A phenylalanine near the end of the target chain marks this site: side chains from two of the binder's helices gather around it, with greasy surface on one side and charged residues on the other. The target is a site-specific integrase from Alteromonadales, possibly just one domain of it, and the binder is a 66-residue helical minibinder.

Target sequence: MFERLPKLGVSPQVIYALKFIALTGCRPIEVTGARWSEFDFVTMLWTIPCERVKQKKGGDRIHKVPITQNMLVMLDELRSAFNYLNSDYVFPSTTSITCAPGQQPIDRHSLSRAVNRKLDQLGVPKFVPHDLRRTLATRLGDSDIGADPIVVEKILNHQLQGMQKVYNLQEYMLKRREALEKWEAKFRV

Starting binder: SSEFSFALELVLLRIADAGDPEKFRQAAKAVSGLVDFDMLREFVRDSKMSDEEKQEYYEILDEAEQ

Modelled complex:
């Protein structure tokens, strides 16, 4: 369970967006732009619509992401913290000089800058939030999780090619949920 | 301060995944006391690294805790 972090000098939206990227393997811009209307708490699925998925223009792929227990905890905390804004953004900007609070999401570049400012203060190597997807991909193959490579590709929402695209229509949602649940369990509260 | 322990843990994992033990050593020293090194040992244990590589990372973590 992730602790609320009011003393970090970094906004809660930034911390939780990083956790979402690390726990789901979604791209930073997909996470920072998340809307409450994309989450279905009956089916426990987050659906990223095709216009927000990285693909060629006119592409019709969507990305369905299992909502895990740690995601639920973080989503509940984000809702409680920002419900007063009446914003559809899960990670609302509250510091924009051009828009009222909550009229836009946090900027993914602000995410990178905030993290790296703290890393520089500690003398720790720079961090690229997008590389968290490589870490997830590597660790899902470890002996304690053992996710099938095709399941990892589906978690990362990589576009399949050729005959693989035609014949591999399965979503593997149960296996994807299982893998992500095992992954998030490796982090301590 | 170490209020970014989650991010620091992920940075260390990324460095280990890149197979750069000297960079990992430098980072581990910089964040000692700020990160749960037992959690990192579990990631090393469960990884696909050779036993020799795992032992090198265990030694680095032990040194950084001293």
């Amino acid at each position: 369970m992730f602790e609320r972090l009011p003393k970090l000098g970094v906004s809660p939206q930034v911390i939780y967006a990083l956790k979402f990227i690390a726990l789901t393997g979604c791209r930073p811009i997909e996470v920072t732009g998340a809307r409450w209307s994309e989450f279905d708490f009956v089916t426990m699925l987050w659906t990223i619509p095709c216009e927000r998925v990285k693909q060629k223009k006119g592409g019709d792929r969507i990305h369905k992401v299992p909502i895990t227990q740690n995601m639920l905890v973080m989503l509940d905390e984000l809702r409680s913290a920002f419900n007063y804004l009446n914003s559809d953004y899960v990670f609302p900007s509250t510091t924009s000089i051009t828009c009222a609070p909550g009229q836009q999401p946090i900027d993914r570049h602000s995410l990178s800058r905030a993290v790296n400012r703290k890393l520089d203060q500690l003398g720790v190597p720079k961090f690229v939030p997008h590389d968290l997807r490589r870490t997830l991909a590597t660790r899902l193959g470890d002996s304690d999780i053992g996710a099938d490579p095709i399941v990892v590709e589906k978690i990362l929402n990589h576009q399949l090619q050729g005959m693989q695209k035609v014949y591999n229509l399965q979503e593997y949602m149960l296996k994807r949920r299982e893998a992500l649940e095992k992954w998030e369990a490796k982090f301590r509260v | 301060s170490s209020e970014f322990s989650f991010a620091l843990e992920l940075v260390l994992l990324r460095i280990a995944d890149a197979g750069d033990p000297e960079k990992f050593r430098q980072a581990a020293k910089a964040v000692s006391g700020l990160v749960d090194f037992d959690m990192l040992r579990e990631f090393v244990r469960d990884s696909k690294m050779s036993d020799e590589e795992k032992q090198e990372y265990y030694e680095i973590l032990d040194e950084a805790e001293q």

Every structure and binding effect here is computed, and none is measured.

That phenylalanine is the target's F187. The binder's first helix runs along the site, its second touches target P125, and its third lies by target R139 and K186. Each candidate makes two substitutions in the parent, the best binder so far, and replaces it only if predicted to bind better.

## Candidate 1

Would we regret ordering E to F at position 3 with A to L at position 7?

Result: No, predicted binding improves, and this becomes the parent.

In the first helix, binder E3 only grazes the target and A7 makes no lasting contact. Now F3 lies against target I15, L18 and K19, while L7 reaches target V115 and F127. Both cover greasy surface, a plausible source of the gain, though we cannot divide the credit.

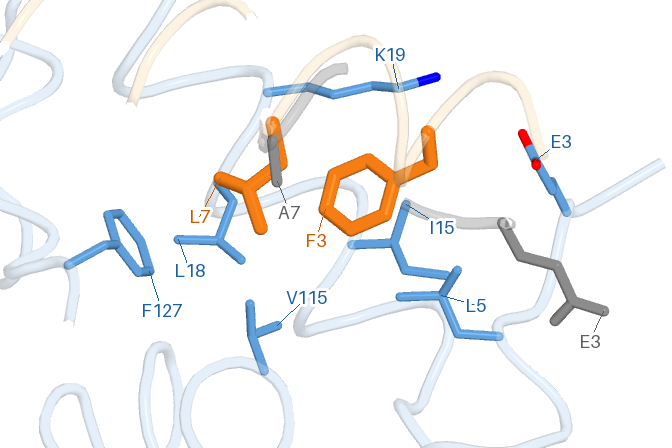
E to F at 3 and A to L at 7 near target I15, L18, V115 and F127, with old side chains gray, new ones orange and target residues blue. Here and below, any dashes link polar atoms that lie close in one sampled model; a bond that most other predictions lack is treated as absent in the text.

## Candidate 2

Tighter or looser after F to Y at position 6 and D to Y at position 36?

Result: Looser, by prediction.

Binder F6, in the first helix, nestles among target K19, A22 and F187; tyrosine keeps only F187. Loop position 36 has no steady contact either way, so suspicion falls on the added hydroxyl at 6, which may suit this nonpolar niche poorly.

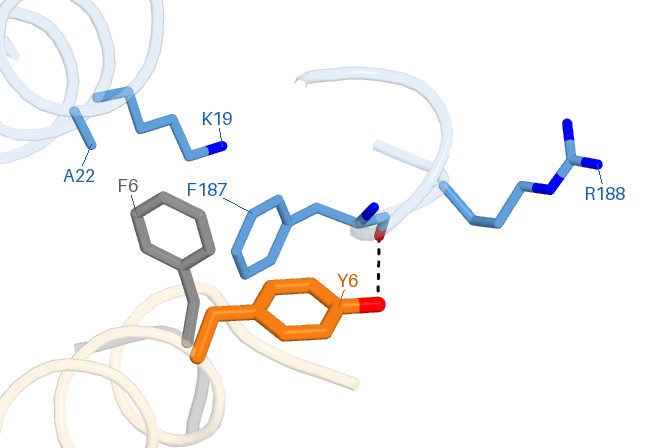
F to Y at 6, with target K19, A22 and F187.

## Candidate 3

L to W at position 7 with D to Y at position 17: good idea or bad?

Result: Bad; predicted affinity drops sharply.

Binder W7 keeps leucine's partners and adds target L18, P129 and L132. Farther along the helix, Y17 gains a hydrogen bond to target D142 but gives up aspartate's salt bridge with target R139. Crowding at 7 or the lost charge pair could be responsible; more contact need not mean a better fit.

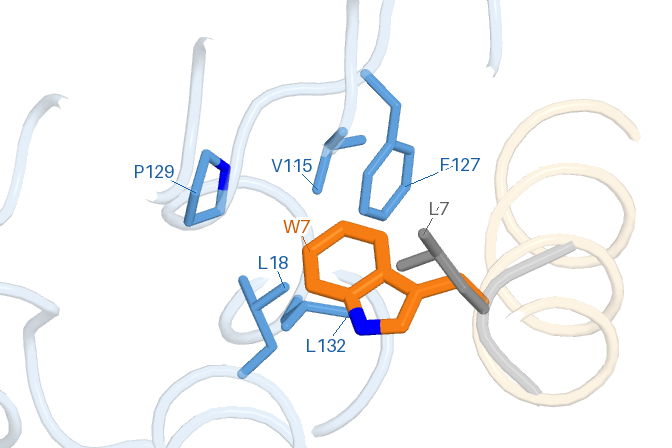
L to W at 7, with target L18, V115, F127 and L132.

## Candidate 4

Would we be sorry to order F to M at position 4 with L to N at position 13?

Result: Probably; computed binding gets worse.

Binder F4 spreads across target L8, K118, L119 and L122, whereas methionine holds only K118. Binder N13 trades leucine's packing on target T135 for a hydrogen bond to target R139. Both first-helix substitutions shed nonpolar contact, which the new bond apparently cannot repay.

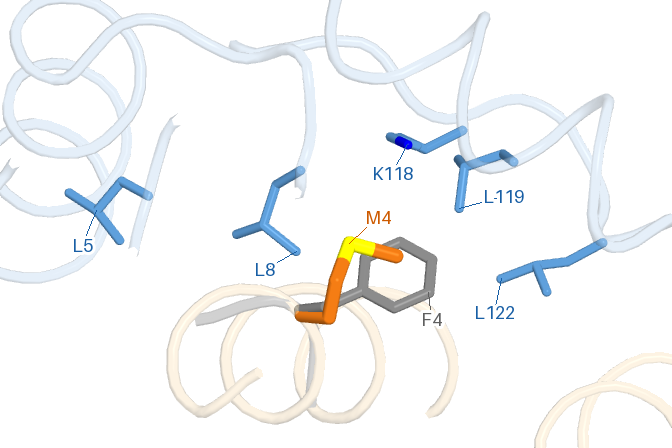
F to M at 4, with target L8, K118, L119 and L122.

## Candidate 5

Is binding tighter or looser with M to A at position 39 and D to N at position 46?

Result: Neither, really, in the model; the parent stays.

In the third helix, A39 loses methionine's contact with target F187. Binder D46 pairs with target K186 but sits beside the equally negative target D144. Neutral asparagine gives up both attraction and repulsion, and hydrogen bonds to target S143 and D144. The effects may be small, or may cancel.

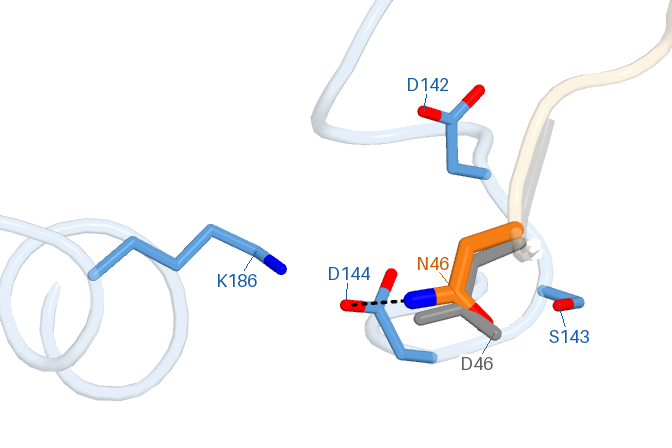
D to N at 46, with target S143, D144 and K186.

## Candidate 6

Good idea or bad: R to H at position 14 and A to E at position 27?

Result: Bad; modelled binding drops.

Binder R14 reaches from the first helix to form a salt bridge with target D131, despite target R134 nearby. Histidine, shorter and mostly neutral, touches D131 without the bridge. In the second helix, E27 settles against target P125, which alanine only brushes. The missing bridge seems the likelier cost.

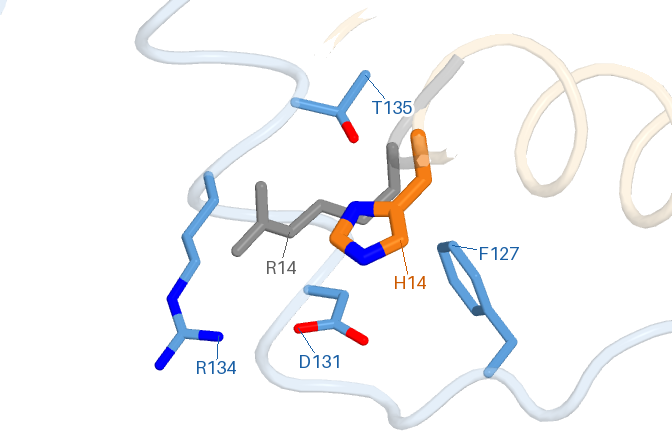
R to H at 14, with target D131 and R134.

## Candidate 7

Would we regret R to A at position 14 with K to R at position 48?

Result: Probably; predicted binding weakens.

Binder A14 cannot reach target D131. In the loop after the third helix, R48 makes a salt bridge with target D142 and a hydrogen bond to the backbone of target T138, where lysine hardly touches. A new charge pair at the edge seems not to replace the one lost at 14.

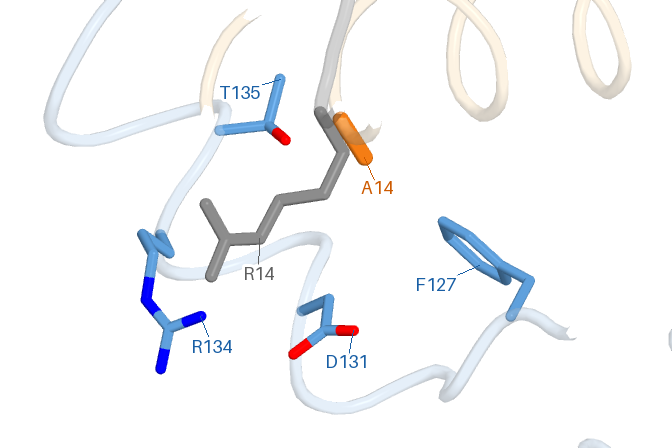
R to A at 14, with target D131, R134 and T135.

## Candidate 8

Tighter or looser after L to V at position 7 and S to A at position 47?

Result: The prediction is looser.

Binder V7 keeps target V115 but falls short of target F127. Serine and alanine at loop position 47 both merely skim target R139 and D142. That points to valine being too short for this hydrophobic patch.

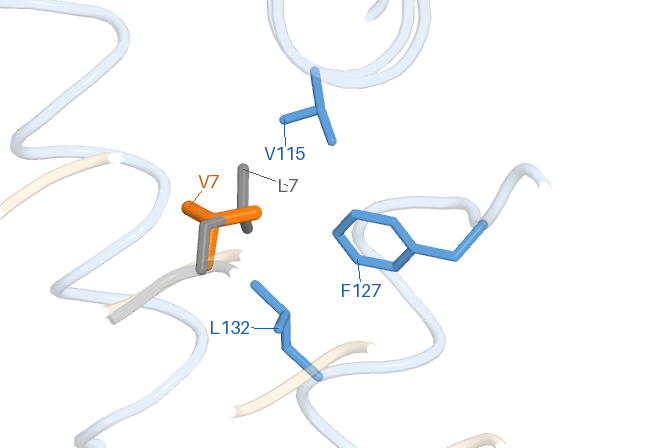
L to V at 7, with target V115, F127 and L132.

## Candidate 9

I to M at position 15 with D to N at position 46: good idea or bad?

Result: Neither; computed binding holds steady, and we keep the parent.

Binder position 15, in the first helix, rests on target P125 with either side chain. Binder N46 again exchanges the salt bridge to target K186 for a hydrogen bond to target D144. Both look like even trades.

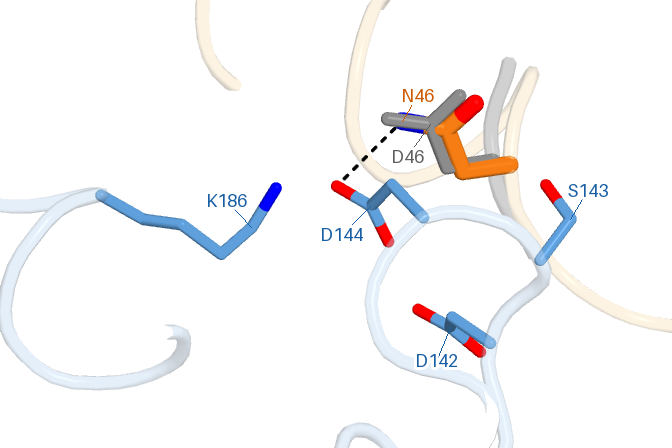
D to N at 46, beside target S143, D144 and K186.

## Candidate 10

Is F to Y at position 6 with D to R at position 46 an order we would regret?

Result: Probably; binding is predicted to worsen.

Binder Y6 leaves target K19, A22 and F187 to hydrogen bond with the backbone of target R188. Binder R46 reverses the charge problem, pairing with target D144 but facing positive K186. Binder M39 and F43 also slip off target F187, so lost packing there may contribute.

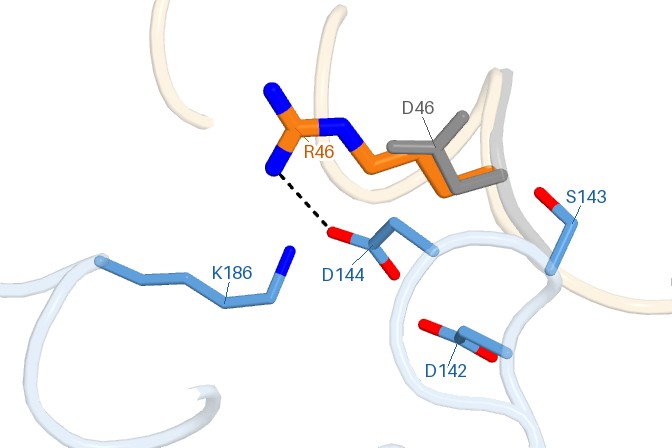
D to R at 46, with target D144 and K186.

## Candidate 11

Tighter or looser with R to A at position 14 and F to K at position 43?

Result: Much looser, in the model.

Binder F43, in the third helix, packs against target R139, W183, K186 and F187. Lysine loses that packing and puts a positive charge beside K186, while A14 again drops the bridge to target D131. The fall exceeds that of the earlier A14 candidate, suggesting that lysine adds its own penalty.

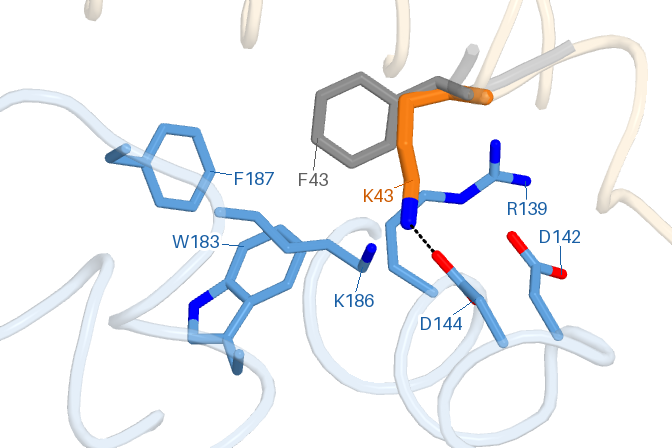
F to K at 43, with target R139, W183, K186 and F187.

## Candidate 12

Good idea or bad: L to N at position 7 and D to R at position 17?

Result: Bad; predicted affinity falls steeply.

The complex cannot be placed reliably, so we have no new contacts to read. From the parent's geometry, binder N7 would put a polar group against target V115 and F127, and binder R17 would face target R139 with like charge. Either could be damaging.

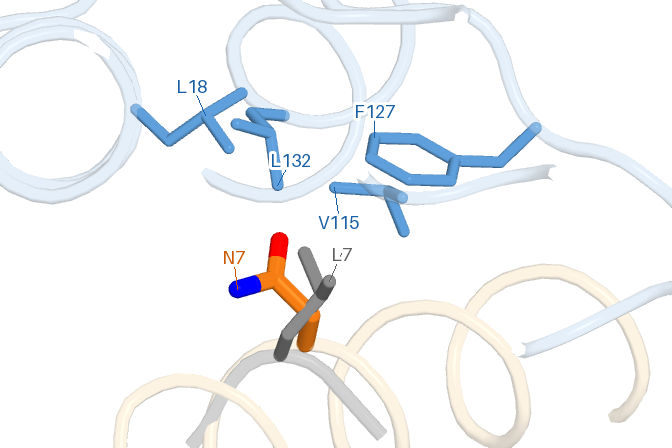
L to N at 7, with target V115, F127 and L132.

## Candidate 13

Would we regret ordering S to R at position 2 with D to N at position 46?

Result: No, modelled binding improves, and both substitutions pass into the parent.

Binder S2, at the start of the first helix, has no stable partner. Arginine reaches target R188, lying against it and hydrogen bonding to its backbone. Binder N46 again bonds to target D144 in place of repelling it. Since the earlier N46 candidates hold level, R2 is the likelier contributor, though it is never tested alone.

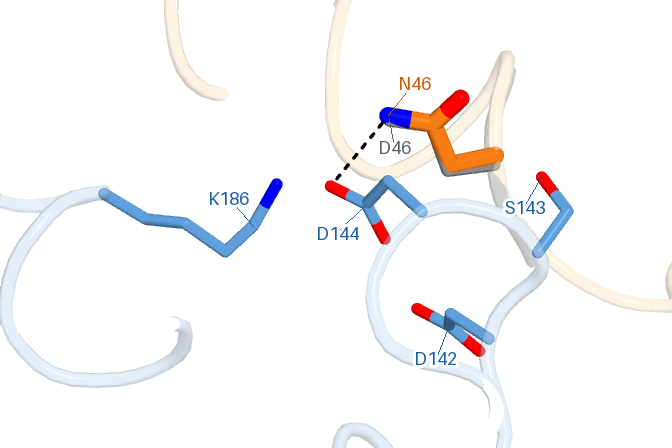
D to N at 46, near target S143, D144 and K186.

## Candidate 14

Tighter or looser after L to I at position 13 and F to W at position 43?

Result: Far looser, by prediction.

Binder I13 keeps leucine's contact with target T135 and adds target R139. Binder W43 retains only R139, losing target W183, K186 and F187. The larger ring may not fit where phenylalanine does, although isoleucine could share the blame.

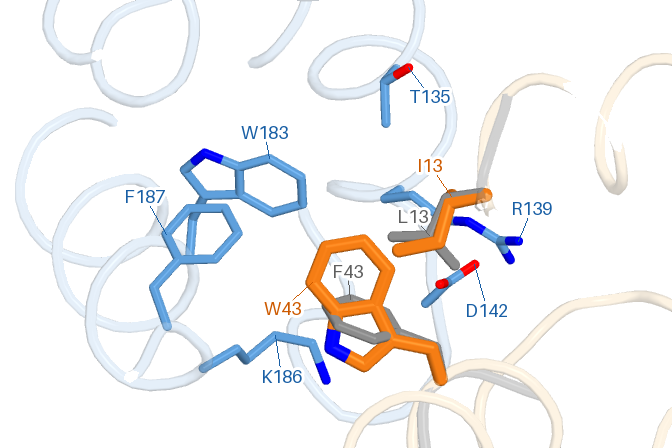
F to W at 43 and L to I at 13, with target T135, R139, W183 and F187.

## Candidate 15

V to I at position 11 with F to I at position 43: good idea or bad?

Result: Good; predicted affinity rises, and this is the new parent.

Binder V11 only brushes the target, while isoleucine, one carbon larger, packs against target L119 and F127. Binder I43 keeps target R139 and K186 but lets go of W183 and F187. Better filling at 11 may explain the gain, and position 43 evidently can do without a ring.

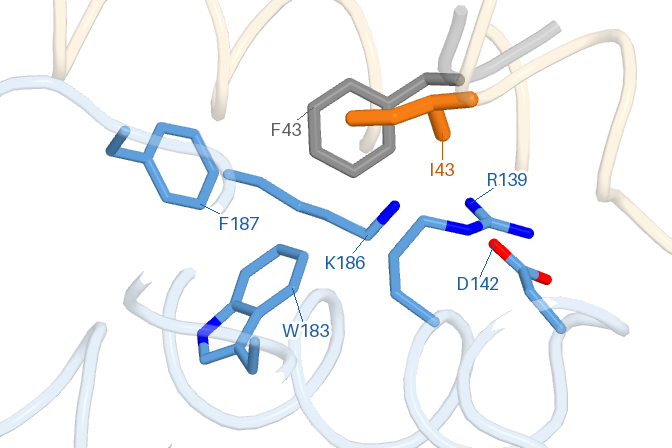
F to I at 43, with target R139, W183, K186 and F187.

## Candidate 16

Would we be sorry to order R to L at position 14 with D to E at position 36?

Result: Very likely; computed binding gets much worse.

No trustworthy arrangement of the complex emerges. In this parent, binder R14 pairs with target D131 and binder D36 with target R188. Glutamate preserves the charge at 36, whereas leucine erases it at 14, making leucine the stronger suspect.

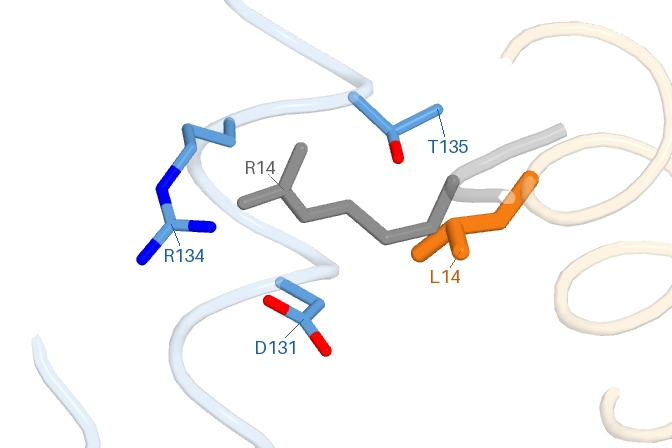
R to L at 14, with target D131, R134 and T135.

## Candidate 17

Tighter or looser with I to M at position 43 and K to R at position 48?

Result: Neither, really, by prediction; the parent stands.

Binder M43 keeps target R139 and K186, adds target W183, and hydrogen bonds to R139 through its backbone. Binder R48 this time only skims target G141 and D142, as lysine does. The added contacts bring no evident gain, suggesting that either medium-sized nonpolar residue serves at 43.

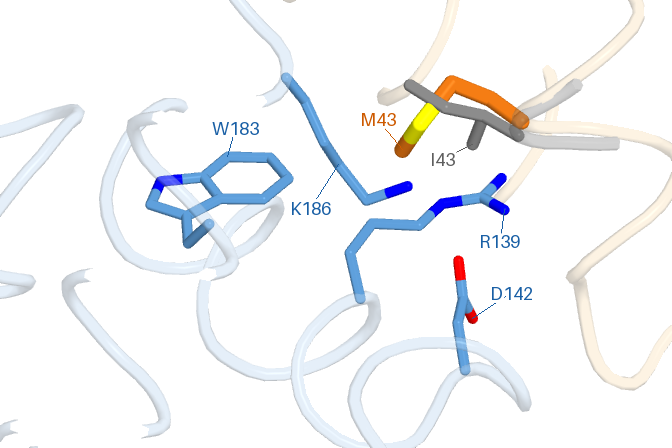
I to M at 43, with target R139, W183 and K186.

## Candidate 18

F to N at position 6 with L to F at position 7: good idea or bad?

Result: Bad; modelled binding drops sharply.

Binder F6 touches target K19, A22, L23, F187 and V189; asparagine keeps only F187. Binder F7 adds target L18 and F127, but the whole binder shifts, and its F4 loses target K118 and L119. An emptied niche at 6, excess bulk at 7, or both may unseat the helix.

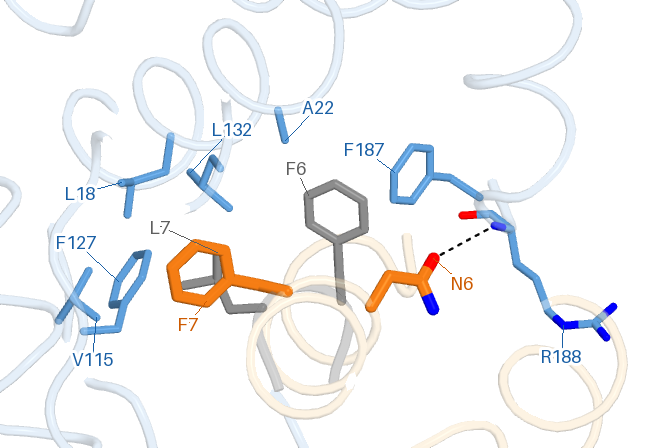
F to N at 6 and L to F at 7, with target L18, A22, F127 and F187.

## What this target wants

The best design is candidate 15, predicted to bind far better than the start, with a confidently modelled interface. It carries R2, F3, L7, I11, I43 and N46.

Final binder: SRFFSFLLELILLRIADAGDPEKFRQAAKAVSGLVDFDMLREIVRNSKMSDEEKQEYYEILDEAEQ

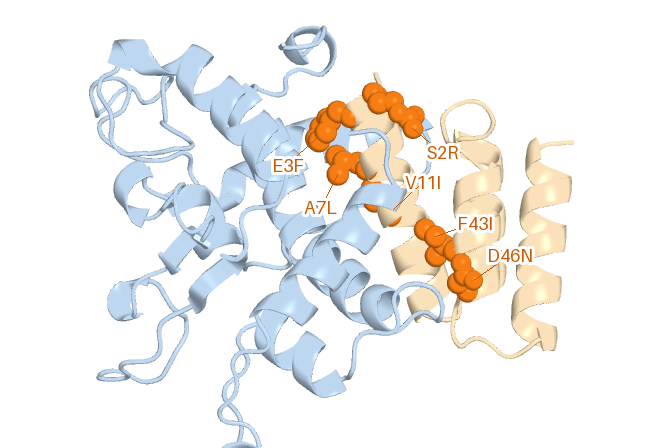
The final complex, with the target pale blue, the binder pale orange and the side chains that differ from the start as orange spheres.

Because substitutions come in pairs, each preference is an inference. The predictions favor a hydrophobic face on the binder's first helix: phenylalanines at 3, 4 and 6, leucines at 7, 10 and 13, and isoleucine at 11. Fit appears to matter as much as greasiness, since candidates with a shorter, polar or aromatic replacement for L7 all fare worse.

They also favor keeping binder R14 against target D131 and binder D17 against target R139, with arginine at binder position 2 reaching the backbone of target R188. On the third helix, they favor isoleucine or methionine at 43 and accept asparagine at 46, between the target's opposite charges.

The changes to avoid, by these predictions, are polar groups at binder positions 6 and 7, lysine or tryptophan at 43, and giving up either first-helix salt bridge for extra contact elsewhere.